Mutating a minibinder against a SAV-6107-like HEPN domain

The target is a SAV-6107-like HEPN domain-containing protein from unclassified Candidatus Rokubacteria.

Target sequence: MRDRLRVVDRSLKDATVTAISDDLRFQTAYEAALQLATIVLAAAGYRSTAQRGHHWVAFEALAEILGPDHREVADYLQQAKDKRHRSHYDAVGEIAESEVKELVVEVRKLKSTVLGWLRQRYPRLAP

Starting minibinder sequence: MSKYTKAFDKLIKKMEKLIEKLIKALEEGASFDTLMALERKVGKYARAAKAVNKKAKKDKKLSKKDRKEVKKYSKRFFKLMKKFYDILDS

Predicted complex (target, then binder):
Amino acid sequence: MRDRLRVVDRSLKDATVTAISDDLRFQTAYEAALQLATIVLAAAGYRSTAQRGHHWVAFEALAEILGPDHREVADYLQQAKDKRHRSHYDAVGEIAESEVKELVVEVRKLKSTVLGWLRQRYPRLAP
Amino acid sequence: MSKYTKAFDKLIKKMEKLIEKLIKALEEGASFDTLMALERKVGKYARAAKAVNKKAKKDKKLSKKDRKEVKKYSKRFFKLMKKFYDILDS
Repeated sequence: MRDRLRVVDRSLKDATVTAISDDLRFQTAYEAALQLATIVLAAAGYRSTAQRGHHWVAFEALAEILGPDHREVADYLQQAKDKRHRSHYDAVGEIAESEVKELVVEVRKLKSTVLGWLRQRYPRLAP
Repeated sequence: MSKYTKAFDKLIKKMEKLIEKLIKALEEGASFDTLMALERKVGKYARAAKAVNKKAKKDKKLSKKDRKEVKKYSKRFFKLMKKFYDILDS
């Protein structure tokens, strides 16, 4: 739990480093989002094992576990998943810096939501 | 083989191994962290491939024959990248 939160914090900081490519910044912020979803799954008692579509499952679970008020961020993260995957296999496509900045903002908000949820529902797991 | 085609050949072999590891991880139900580690390598190889293409485009000494070969290997590499995600997301 705490180790994943340390990775999230480092990833969000690394995603602000303009010396690296916007593609790598986006991937780094995206991984922080996936780690936050994994934290929520683990806290709710679900196992996170390898399976087809596991990114999709992780982000869908955010809306189901955190509640319907978080459907919009879950749908946003599903779109970020598709952008990340296309950015790796599309030789021509690029991630824009505005997309990086937007993702970082949304993942910081998600981190705050997850921490608040942990404090309320699972206070022994909260930092 | 030009140095750019040699670089893509190495990346192709790395991607083929990574696809084998992905299939094994999915069959065994390996940890989520195992999948994320494979995906980080995919991202690393994607960035390396784009850098090779950028350098080849700037290389004025590269013959038309060698440019065609680099493009062929690049296409093979990015098809393997898409195959990885087709398996992962299916």

All structures and binding effects described here are computed predictions, not experimental measurements.

The first candidate, A30V/S31D, ranks higher than the starting design. Both positions lie in the loop before the binder's second helix. Residue 30 keeps its backbone hydrogen bond to target A50, while residue 31 goes from brushing target S48 and A50 to brushing S48 and T49. These small shifts do not explain the gain, and neither mutation can be credited alone. Both are carried forward, and this design becomes the current lead.

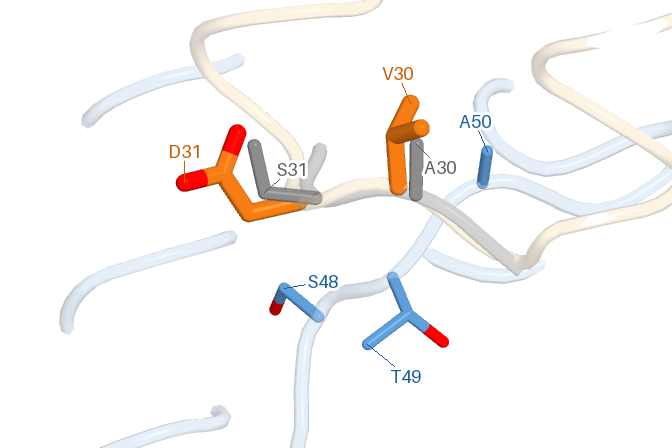
A30V/S31D beside target S48, T49 and A50, with old side chains in gray, new ones in orange and target residues in blue. Dashes in these pictures mark polar contacts in a single prediction; the text counts only contacts that most of the models share.

L88F, in the binder's third helix, is disfavored by the calculation. The leucine makes a backbone hydrogen bond to target G53, whereas the phenylalanine packs against target H54, H55 and H85 without that bond. Binder E39 gains packing on target R84 but loses its hydrogen bond to H54, and binder I87 loses its backbone bond to target R52. The larger ring seems to gain contact at the expense of well-placed polar bonds, and the leucine stays.

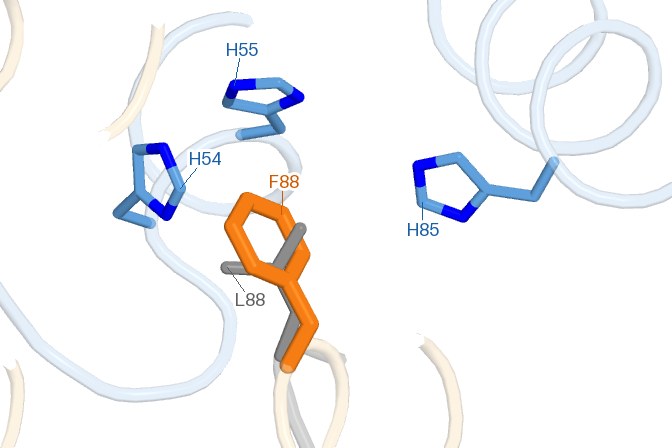
L88F with target H54, H55 and H85.

The double mutation D33K/R40Q comes out far behind in the prediction. In the current lead, both of these second-helix residues form salt bridges: D33 with target R4, and R40 with target E31, against which it also packs. The candidate has no reliably modelled binding pose. Reversing one charge and neutralizing the other plausibly spoils the electrostatic match, although the loss cannot be divided between the two mutations.

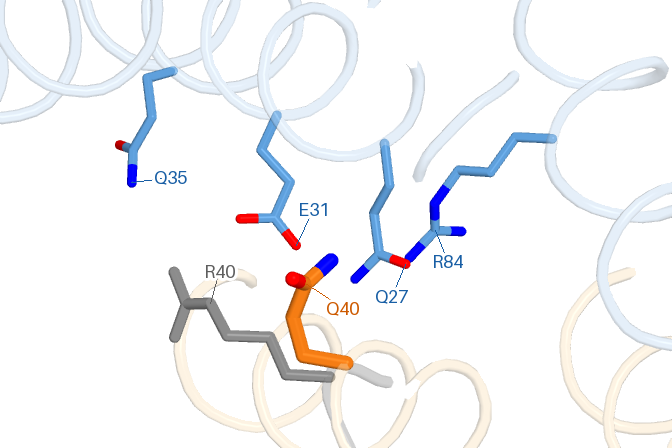
R40Q overlaid on the earlier design's pose, with target Q27, E31, Q35 and R84.

E39I ranks far lower than the current lead. This glutamate in the second helix hydrogen-bonds to target H54 and H55, packs on H55 and forms a salt bridge with target R84. With isoleucine in its place, the binder cannot be positioned with confidence. A hydrocarbon side chain offers neither charge nor hydrogen bonds, so it probably leaves this polar cluster without a partner.

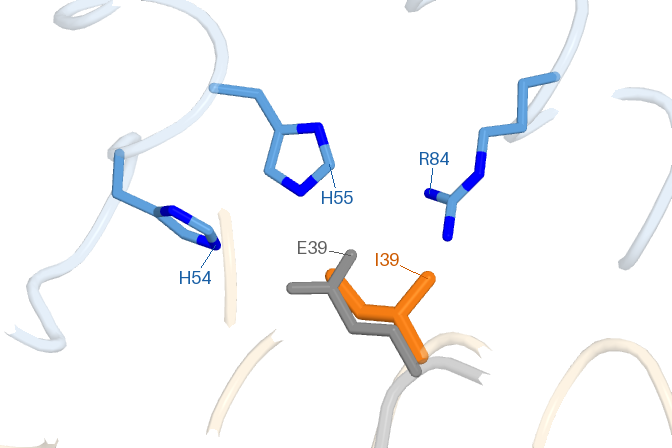
E39I superimposed on the earlier design's pose, with target H54, H55 and R84.

The calculation strongly disfavors K82F. The lysine, in the third helix, packs against target Y89, as its long, flexible hydrocarbon stem allows. An aromatic ring might seem a good partner for tyrosine, yet the phenylalanine candidate yields no dependable model of the complex. The rigid bulk or the lost charge could be responsible, but there are no new contacts from which to judge.

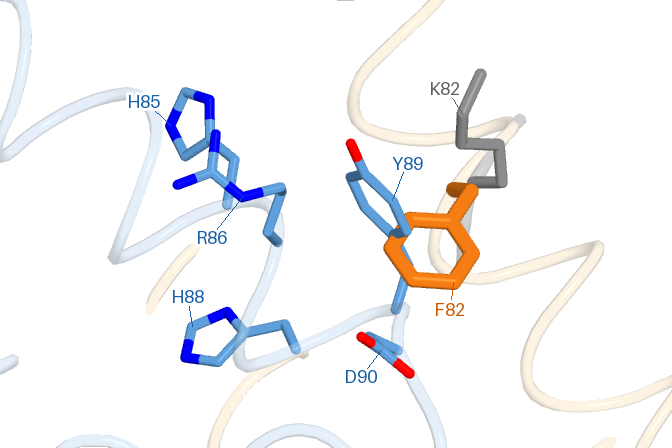
K82F placed on the earlier design's pose, with target H85, R86, H88, Y89 and D90.

With E39Q/D89R, the design falls far behind in the prediction. Binder D89, at the end of the third helix, hydrogen-bonds to target H85 in the current lead, while E39 engages target H54, H55 and R84. The candidate's placement on the target is uncertain. Glutamine keeps the shape of glutamate but cannot form a salt bridge, and arginine brings positive charge to a region already rich in arginine and histidine. Either mutation, or both, could account for the drop.

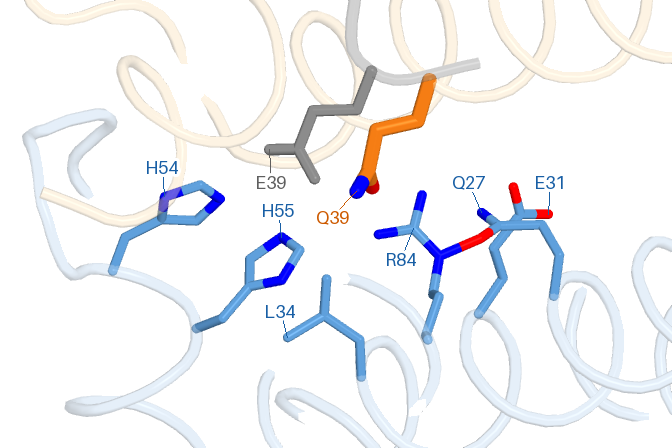
E39Q with target Q27, E31, L34, H54, H55 and R84.

Y85H ranks much lower. From the third helix, the binder's tyrosine packs against target H85, H88 and Y89 and hydrogen-bonds to H88. Histidine retains these interactions except for the packing on Y89. Elsewhere, binder V42 comes to rest on target H88, and binder F32 loses a backbone hydrogen bond to target S48. Keeping the bond to H88 is evidently not enough, which suggests that the reach of the larger ring matters.

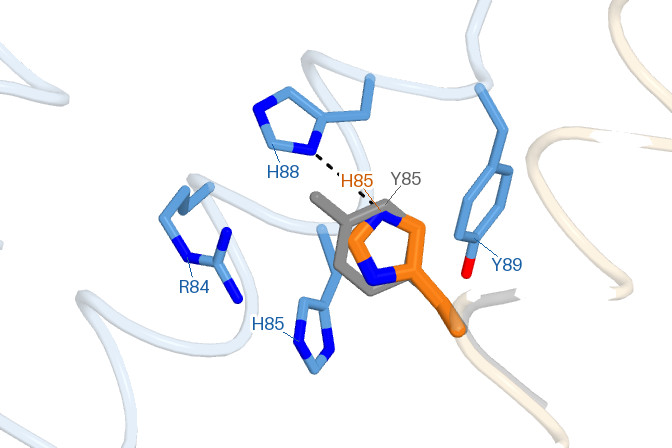
Y85H with target R84, H85, H88 and Y89.

At the same position, Y85T is heavily disfavored by the calculation. Threonine packs only on target H85, giving up the tyrosine's contact with Y89 and both its packing and its hydrogen bond with H88. Binder V42 again meets H88 without making up the difference. Both replacements are smaller and both lose target Y89, so tyrosine is probably valuable for spanning this row of aromatic side chains.

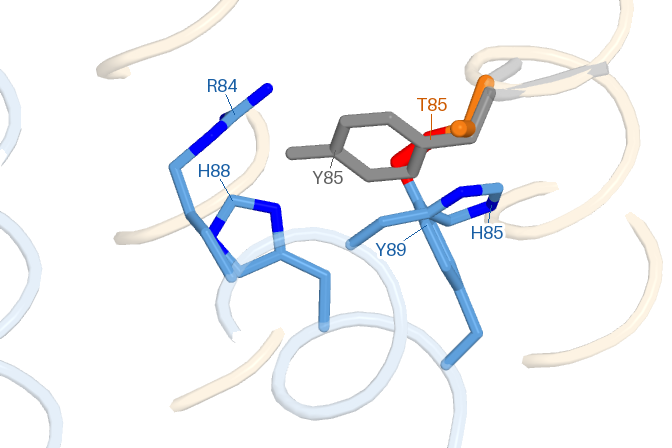
Y85T with target R84, H85, H88 and Y89.

M81A comes out ahead in the prediction. The methionine, a turn before Y85 in the third helix, packs on target H88 and Y89, while alanine touches only Y89. Its neighbors in the interface gain contacts, however: binder V42 with target H88, binder F78 with D90 and binder E39 with R84. Removing bulk may let the surrounding surfaces settle together, this time with binder Y85 still present. M81A joins the current lead.

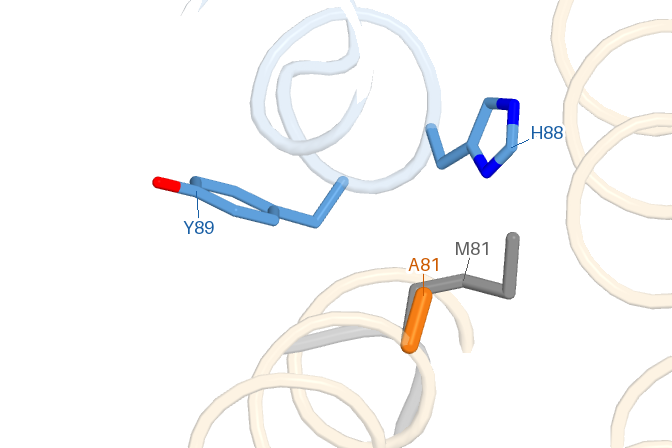
M81A with target H88 and Y89.

A81D ranks far below the current lead. Aspartate trades the alanine's packing on target Y89 for packing and a hydrogen bond with H88. Binder F32 shifts from target L34 toward T38 and T49, and binder M36 picks up Q35. Meanwhile, binder E39 loses its hydrogen bond to H54 and its packing on R84. A charge in this close-packed spot may be costly to shield from water and may disturb the wider fit. Taken with the methionine result, this points to a small, nonpolar side chain, and alanine is retained.

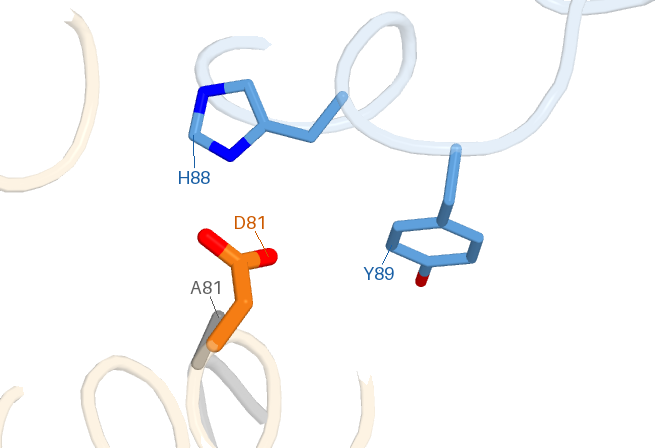
A81D with target H88 and Y89.

The calculation favors F32M, at the start of the second helix. Phenylalanine packs on target L34, S48 and H54 and makes a backbone hydrogen bond to S48. Methionine keeps only the packing on L34 and S48, while binder M36 takes up contact with H54. A flexible hydrophobic chain may share this space with M36 more comfortably than a ring does, though the contacts alone do not make the advantage obvious. The current lead now includes F32M.

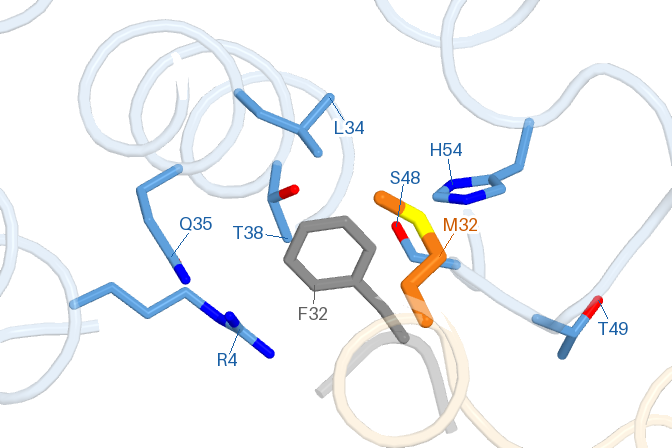
F32M with target R4, L34, Q35, T38, S48, T49 and H54.

E39L comes out a long way behind in the prediction. In the current lead, the glutamate packs on target H55 and R84 in addition to its hydrogen bonds with H54 and H55 and its salt bridge with R84. Leucine gives no trustworthy pose. It branches farther from the backbone than isoleucine yet fares similarly, which implicates the missing carboxylate more than any particular shape.

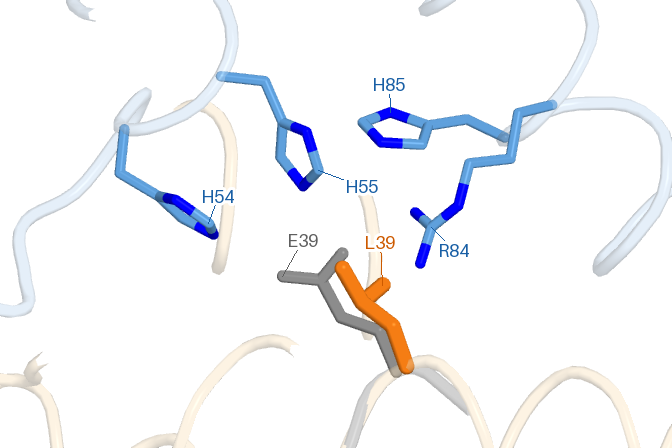
E39L laid over the earlier design's pose, with target H54, H55, R84 and H85.

E39H also ranks far lower. Histidine packs on target R84 and hydrogen-bonds to it, but the salt bridge and the interactions with target H54 and H55 are gone. Binder R47 gains a hydrogen bond to target Q27, while binder L26 loses its packing on Q51 and R52, and binder M32 leaves L34. Polarity alone thus appears insufficient. Every replacement tried at position 39 lacks the negative charge, which is likely what suits this site.

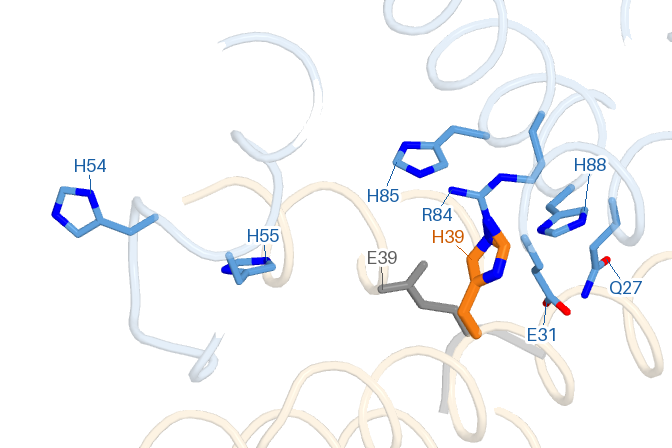
E39H with target Q27, E31, H54, H55, R84, H85 and H88.

R47I, farther along the second helix, is disfavored by the calculation. In the current lead, the arginine only grazes target S21, L24 and Q27. Isoleucine packs properly on L24, but binder R40 loses its packing on target E31, and binder L88 loses its packing on H54. The local hydrophobic gain seems not to outweigh a poorer fit elsewhere.

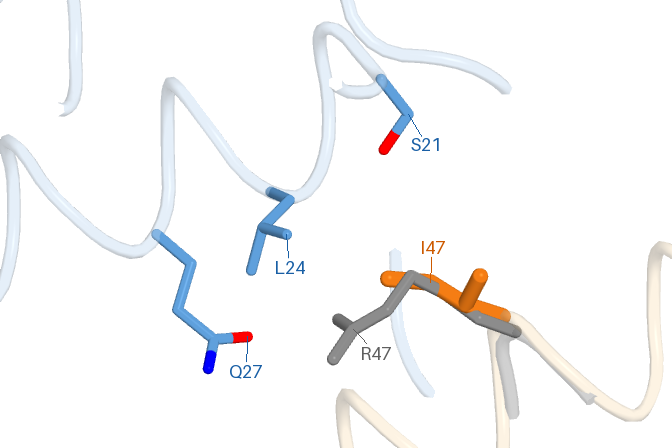
R47I with target S21, L24 and Q27.

For A25V/V30E, the prediction is about level with the current lead. Residue 25, in the first helix, makes only glancing contact with target A50 as either alanine or valine. Loop residue 30 keeps its hydrogen bond to A50, as expected of a bond made by the backbone. Binder R47 gains a hydrogen bond to target Q27, while binder M32 and M36 lose packing on L34 and H55, respectively. These positions appear tolerant, though the two effects could cancel, and neither mutation is kept.

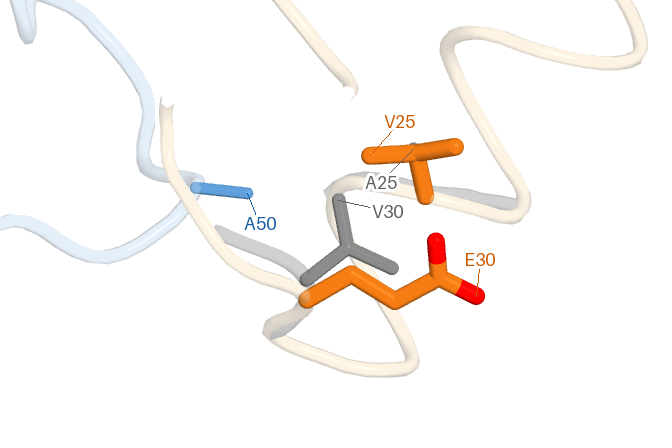
A25V/V30E with target A50.

R47S ranks lower than the current lead. Serine just brushes target S21 and falls short of L24 and Q27, which the arginine lightly touches. Binder M32 also loses packing on target S48, and binder M36 on H54 and H55. As with isoleucine, contacts disappear far from the mutation. Arginine's length or charge may help orient the helix, but its sparse direct contacts do not settle the question.

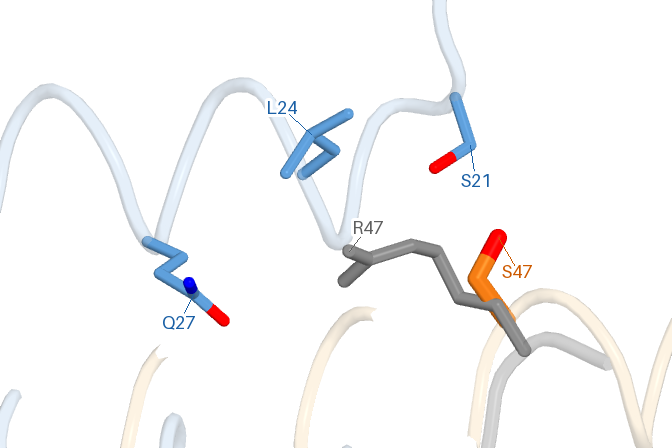
R47S with target S21, L24 and Q27.

The best design overall carries A30V/S31D/F32M/M81A. It ranks far higher than the starting design, and its interface is modelled with confidence.

Final minibinder sequence: MSKYTKAFDKLIKKMEKLIEKLIKALEEGVDMDTLMALERKVGKYARAAKAVNKKAKKDKKLSKKDRKEVKKYSKRFFKLAKKFYDILDS

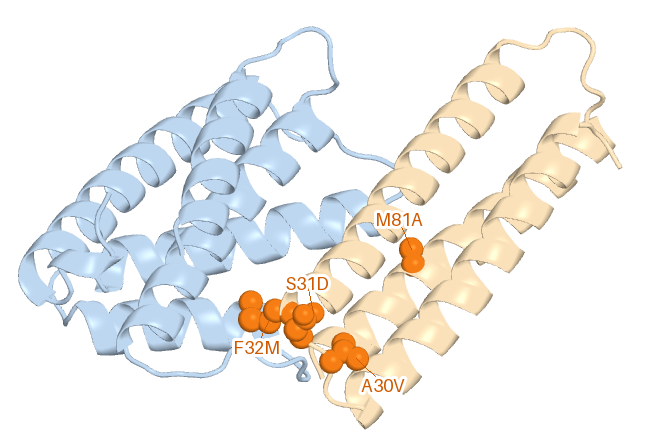
The final complex, with the target in pale blue, the binder in pale orange and the side chains that differ from the start as orange spheres.

Against this target, the predictions favor an interface built around two binder residues. One is glutamate at 39, matched to target H54, H55 and R84. The other is tyrosine at 85, large enough to span target H85, H88 and Y89 and hydrogen-bond to H88. Around them, the preferred side chains are a small nonpolar alanine at 81, a flexible methionine at 32, lysine at 82, leucine at 88 and arginine at 47. Binder D33 and R40, opposite target R4 and E31, and binder D89, opposite target H85, are best retained, although they were changed only in double mutations. The loop favors V30 and D31 as a pair, with residue 30 bonding to the target through its backbone.

The predictions argue against removing the charge at 39, shrinking the ring at 85, placing an acid at 81, shortening the side chain at 47 or introducing phenylalanine at 82 or 88. A new local contact is a poor guide by itself: the favored designs preserve the charged pairs and leave neighboring side chains room to pack.